Design review of a minibinder against a Rhodospirillaceae aryl-sulfate sulfotransferase

The target is aryl-sulfate sulfotransferase from a Rhodospirillaceae bacterium, possibly a single domain of it.

Target sequence: MPGKEDELLRRSFRIAGHQTSLSMERAFWDEFRTLAQADGRSMTDLIAEIDTQRTAGLSRAVRVYILKRLQTAARCQGEAP

Starting binder sequence: SIEELEKDWKKLIKLFKLYRKNKKWAAAGGGASEAIKIQHDFQQLLDKLLSNPNFAEFLDELDEEEEEEEEEKKKKKN

Predicted complex (target, then binder):
């Protein structure tokens, strides 16, 4: 069994009438929730947008989205004048 | 190499968890220089992984394990 550090958690969402599941590590779920709250959007809304734009699997697309948001924030310090 | 990516991925997850914990500690007034070091290590590894062309393929392999479970359920319906 995987350890707590890399435990995959599966969550299901209903998007456009379809049941959609995705699995991510707990830390990614927590960060995704934080990003959604900062944007004033629901996680379902954000996943639906990513789902329409993806070119690969949904879990990959969401993980990459989170990682790129973190990368961009660090480069820009998240503060523009 | 997939093996190197798997090692780096596990390390990234550990650093990400430490990064999140240290944000709480820094907010409470603790360990500011530790938080900076962890953030730098996390950023360096994140840049490395996102720059690796095999990273996307590695994530697809993780998704295949979960999707294979779902596909087996669909095949049972057929």
């Amino acid at each position: 069994m995987p350890g707590k550090e890399d435990e995959l958690l599966r969550r299901s969402f209903r998007i456009a009438g379809h049941q959609t599941s995705l699995s991510m590590e707990r830390a990614f779920w927590d960060e995704f929730r934080t990003l959604a709250q900062a944007d004033g959007r629901s996680m379902t809304d954000l996943i639906a947008e990513i789902d329409t734009q993806r070119t690969a699997g949904l879990s990959r697309a969401v993980r990459v989205y989170i990682l790129k948001r973190l990368q961009t924030a660090a480069r820009c310090q998240g503060e523009a004048p | 190499s997939i093996e190197e990516l798997e090692k780096d991925w596990k390390k990234l997850i550990k650093l990400f968890k430490l990064y999140r914990k240290n944000k709480k500690w820094a907010a409470a007034g603790g360990g500011a220089s530790e938080a900076i070091k962890i953030q730098h290590d996390f950023q360096q590894l994140l840049d490395k992984l996102l720059s690796n062309p095999n990273f996307a393929e590695f994530l697809d392999e993780l998704d295949e394990e979960e999707e294979e479970e779902e596909e087996e359920k669909k095949k049972k319906k057929n």

All structures and binding effects described here come from computation, not from measurement.

The first candidate is R20W + L46F + F55W. In the starting binder, R20 on helix 1 forms a salt bridge with target D30, L46 on helix 2 rests against target L67, L70 and Q71, and F55 on helix 3 touches target L67. Computed binding goes down, and no reliable pose emerges. The lost charge pair or crowding by three large rings could be responsible. The starting binder remains the working design.

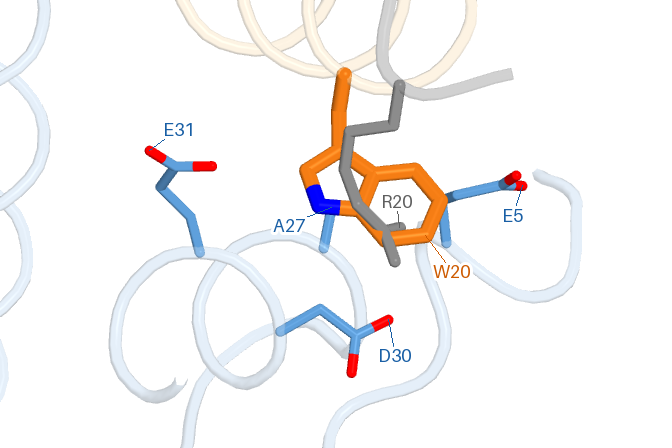
R20W near target E5, A27, D30 and E31, with the old side chain in gray, the new one in orange and target residues in blue. Here and below, any dashes link polar atoms that lie close in one sampled model; some don't hold up in repeat predictions, and the text doesn't count them.

Next comes W9F + K23R + E70F. Binder W9 lies against target F28 and R63, K23 has no stable partner, and E70 grazes target R10. This candidate is superior by the score and becomes the working design. F9 sits against target E25 and F28, R23 pairs with target E31, and F70 leans on target R10. Binder E67 also gains a salt bridge to R10, while R20 loses its bridge to D30. The new charge pairs may help, but no single replacement can be credited.

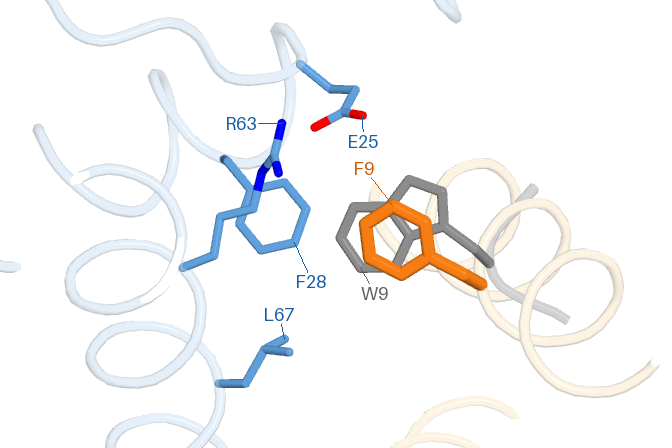
W9F with target E25, F28, R63 and L67.

K17R replaces a helix 1 lysine that only brushes target A27. Computed binding holds level, so K17 stays. The arginine reaches target E5 without forming a salt bridge, and that contact apparently adds little.

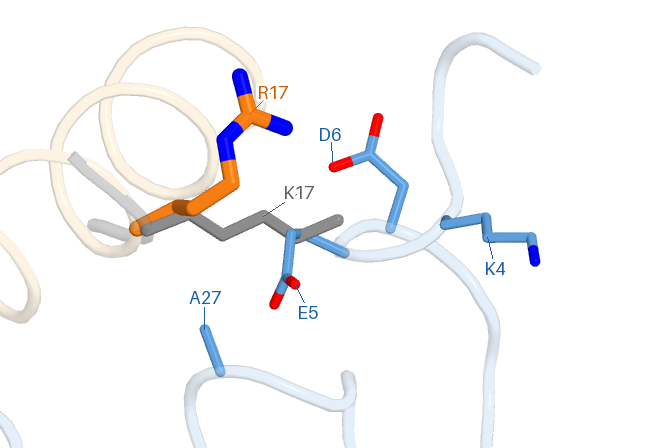
K17R with target K4, E5, D6 and A27.

F70M exchanges the helix 3 ring that leans on target R10 for a flexible side chain. The score is essentially unchanged, and F70 is kept. Methionine finds no lasting contact, and the bridge from binder E67 to R10 disappears, which suggests that neither interaction is essential.

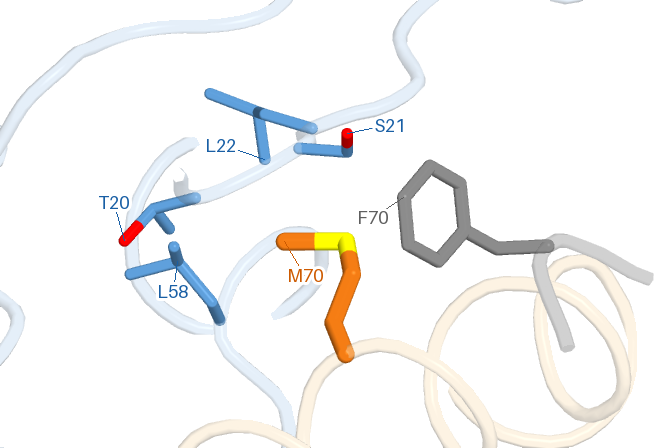
F70M, with the old binder laid onto the new pose, near target T20, S21, L22 and L58.

A56D alters a helix 3 alanine that touches target R60 and hydrogen-bonds to it through the backbone. Computed binding stays about where it was, and A56 is retained. The aspartate still touches R60 but makes no salt bridge, so the added charge seems to go unused.

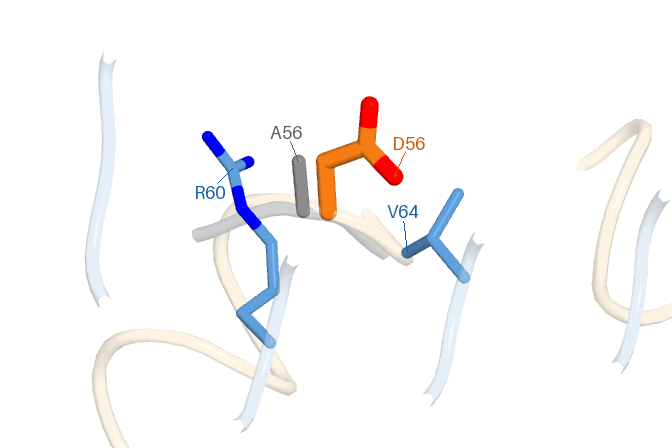
A56D beside target R60 and V64.

In I13F + Y19H + E67I, the outgoing binder residues are I13, against target E25, Y19, just touching target L70, and E67, paired with target R10. The result is inferior by the score and is set aside. F13 spreads across target E5, D6, E25, A27 and F28, while H19 and I67 hold no steady contacts. Binder R20 shifts into salt bridges with target E5 and D30, giving up its packing on D30 and E31 and its hydrogen bond to T34. That rearrangement may cost more than the larger ring gains.

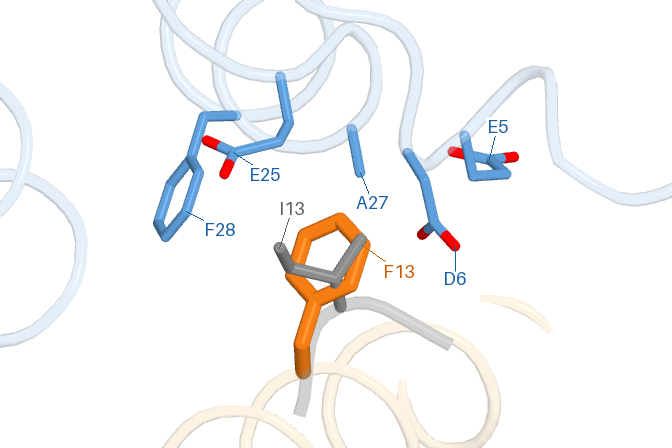
I13F among target E5, D6, E25, A27 and F28.

F9H + F16L + E67D changes the binder's F9, on target E25 and F28, its F16, on target A27, F28, E31 and L70, and its E67, bridged to target R10. Computed binding is comparable, and the working design stands. H9 makes only light contact, L16 keeps all its predecessor's partners except E31, and D67 no longer holds R10. Binder D63 also loses its bridge to target R63. Gains elsewhere may compensate, as binder K17 pairs with target E5 and binder Y19 engages target L70 and Q77.

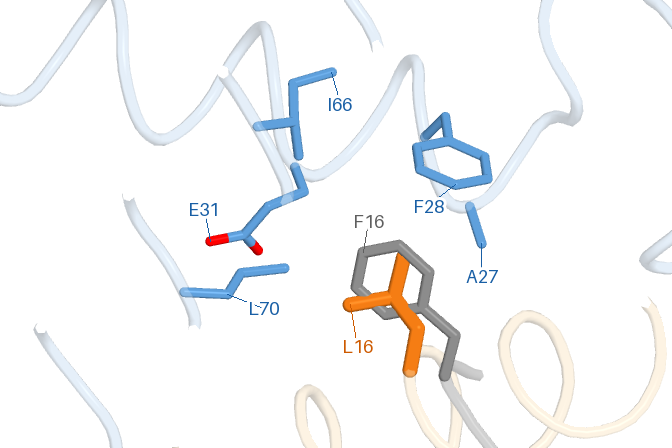
F16L with target A27, F28, E31, I66 and L70.

I13H + R23Y + D60R replaces binder I13, which touches target E25, and two salt-bridging residues: R23, paired with target E31, and D60, paired with target R60. Computed binding goes down sharply, with no dependable pose, and the candidate is dropped. Removing both bridges and setting an arginine opposite target R60 is a plausible cause, though the effects cannot be separated.

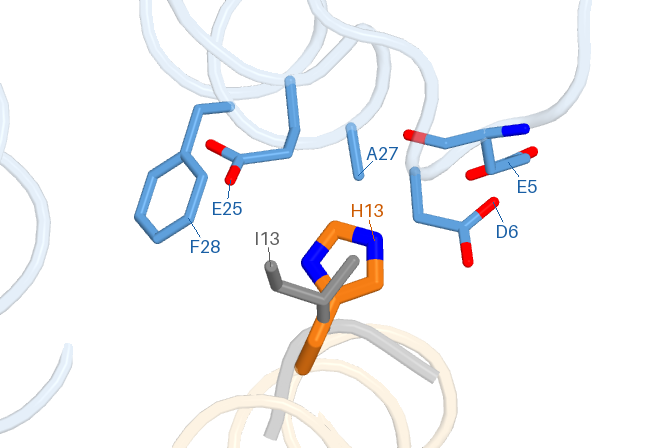
I13H near target E5, D6, E25, A27 and F28.

The next candidate is R20K + D47E + L59F. Binder R20 lies along target D30 and E31, forming a salt bridge with E31 and a hydrogen bond with T34. Binder D47 hydrogen-bonds to target Q71, and L59 rests on target R60. By the score this is far inferior, and it is not kept. K20 merely skims D30 and T34, E47 keeps Q71 and adds a bridge to target R75, and F59 moves onto target R63 and L67. Lysine may be unable to reproduce arginine's broad hydrogen bonding, although the ring at 59 could also be at fault.

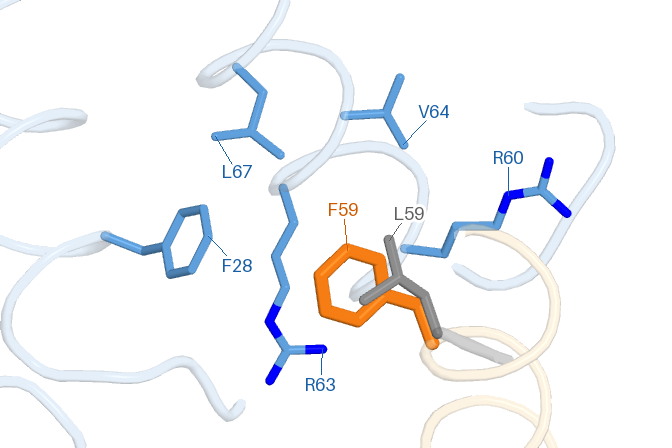
L59F with target F28, R60, R63, V64 and L67.

F9I, on its own, replaces the helix 1 ring lying against target E25 and F28. Computed binding goes down steeply and the complex has no trustworthy pose, so F9 stays. Tryptophan, phenylalanine and histidine have all been accommodated here, which suggests that the site favors a flat ring over a branched aliphatic group.

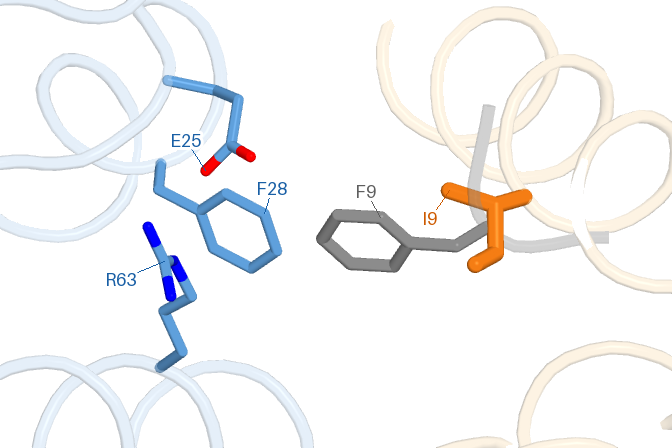
F9I near target E25, F28 and R63.

F9I + F42I + L46E combines that replacement with two on helix 2, where F42 touches target L70 and L46 touches target L67, L70 and Q71. This too is far inferior by the score, lacks a reliable pose and is discarded. A charge beside the target's leucines is probably unwelcome, but F9I alone does comparable damage, so little is learned about the other two.

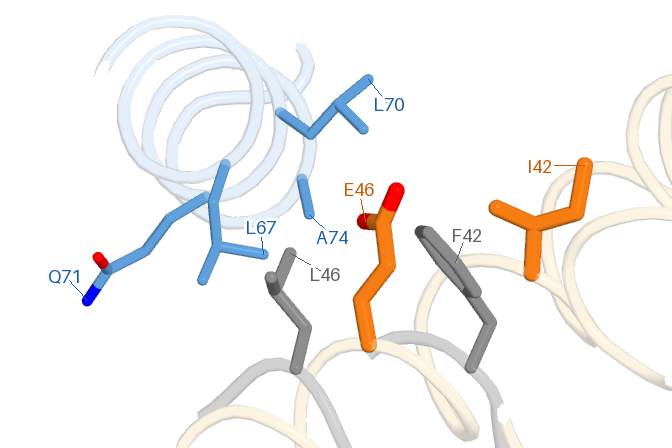
L46E and F42I near target L67, L70, Q71 and A74.

Q43M replaces a helix 2 glutamine resting on target A74. Computed binding goes up, and this becomes the working design. Methionine keeps A74 and also reaches target L70, while binder E66 gains contact with target S23. A flexible, nonpolar side chain probably covers this hydrophobic stretch of target helix better than an amide does.

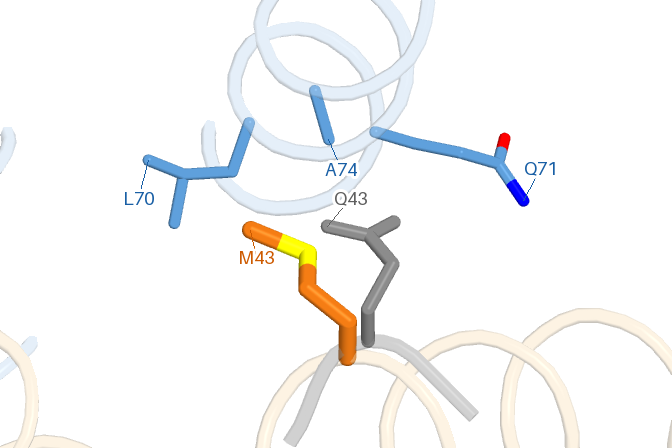
Q43M with target L70, Q71 and A74.

L46A shortens the helix 2 leucine that meets target L67, L70 and Q71. The candidate is superior by the score and is carried forward. Alanine hardly reaches L67 and Q71, but binder Y19, L50 and L62 gain contacts with target L70, V64 and L8, respectively. Binder D47 loses its hydrogen bond to Q71, and F55 leaves L67. Removing bulk may let the helices settle more favorably against the target.

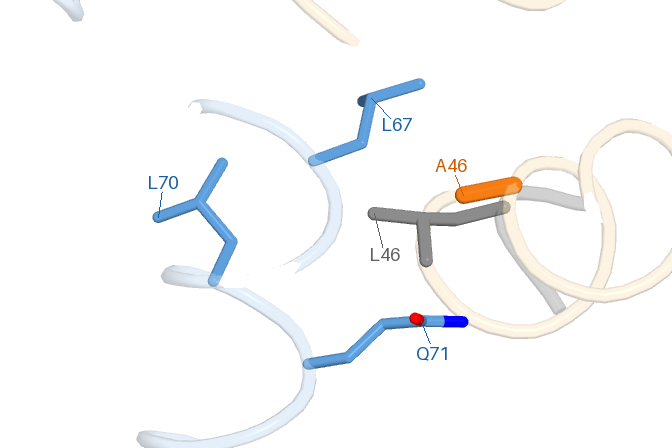
L46A with target L67, L70 and Q71.

R23P replaces the helix 1 arginine paired with target E31. Computed binding goes down a long way, and R23 is retained. Proline has no steady target contact. Binder M43 and L62 lose target L70 and L8, although F16 and F55 pick up target L67. Besides removing the charge, proline lacks the backbone hydrogen a helix needs, so distortion likely contributes.

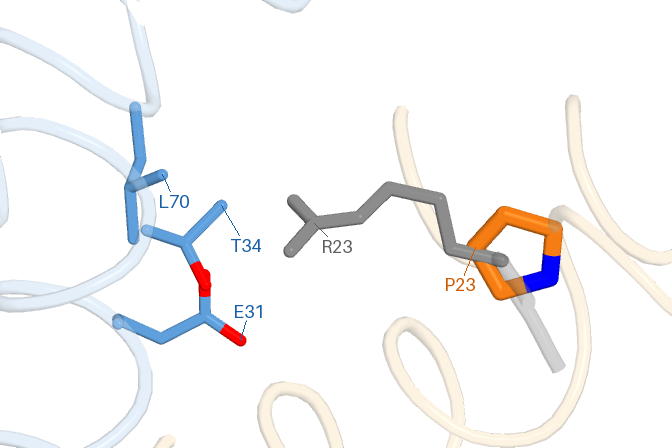
R23P near target E31, T34 and L70.

R20Q + A56G + E66A changes binder R20, which engages target D30, E31 and T34, A56, on target R60, and E66, which touches target L8, hydrogen-bonds to S23 and pairs with R10. The candidate is inferior by the score and is not adopted. Q20 hydrogen-bonds to E31 and the backbone of target A27, G56 scarcely touches R60, and A66 keeps only L8. The loss of two salt bridges may explain the decline, and glycine could also loosen helix 3.

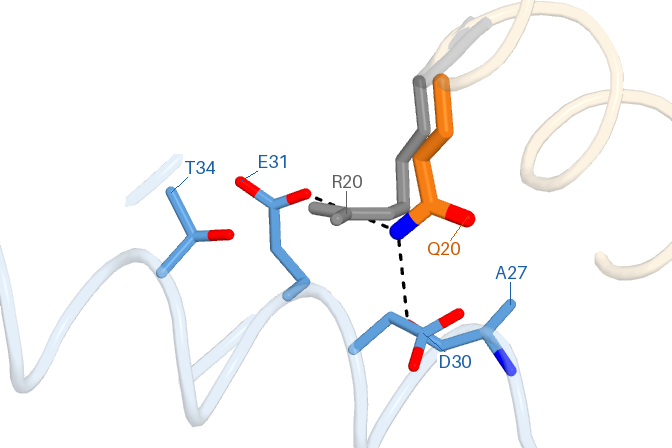
R20Q with target A27, D30, E31 and T34.

D47N neutralizes a helix 2 aspartate that now only grazes target Q71. Computed binding shows no real change, so D47 stays. Asparagine restores the hydrogen bond to Q71, but binder A56 loses its backbone bond to target R60 and nearby packing shifts, perhaps cancelling any benefit.

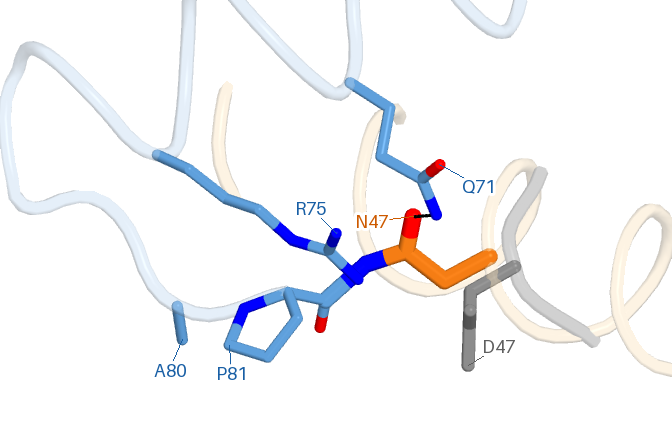
D47N with target Q71, R75, A80 and P81.

The best design overall carries W9F + K23R + Q43M + L46A + E70F. Its computed binding is far above that of the starting binder, and its interface is predicted with confidence.

Final binder sequence: SIEELEKDFKKLIKLFKLYRKNRKWAAAGGGASEAIKIQHDFMQLADKLLSNPNFAEFLDELDEEEEEEFEEKKKKKN

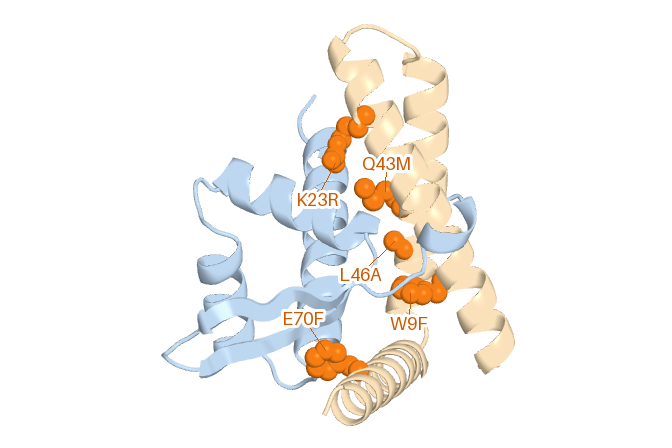
The whole final complex, with the target in pale blue, the binder in pale orange and side chains that differ from the start as orange spheres.

The predictions favor nonpolar coverage of target F28, V64, L67, L70 and A74, supplied by binder F9, L12, I13, F16, Y19, F42, M43 and L50. The clearest single-position lessons are a flat ring at 9, methionine over glutamine at 43, and a small side chain at 46.

Around that core, the predictions favor complementary charges: binder R20 and R23 facing target E31, D60 and D63 facing target R60 and R63, and E66 facing target R10. Every candidate that replaces R20 is inferior by the score, though always alongside other replacements. Binder positions 17, 47, 56 and 70 tolerate the single alternatives tried, and the E67 bridge appears dispensable.

The predictions argue against isoleucine at 9 and proline at 23. Less certainly, since the evidence comes from combined replacements, they discourage bulk or charge at 46 and a positive charge opposite target R60.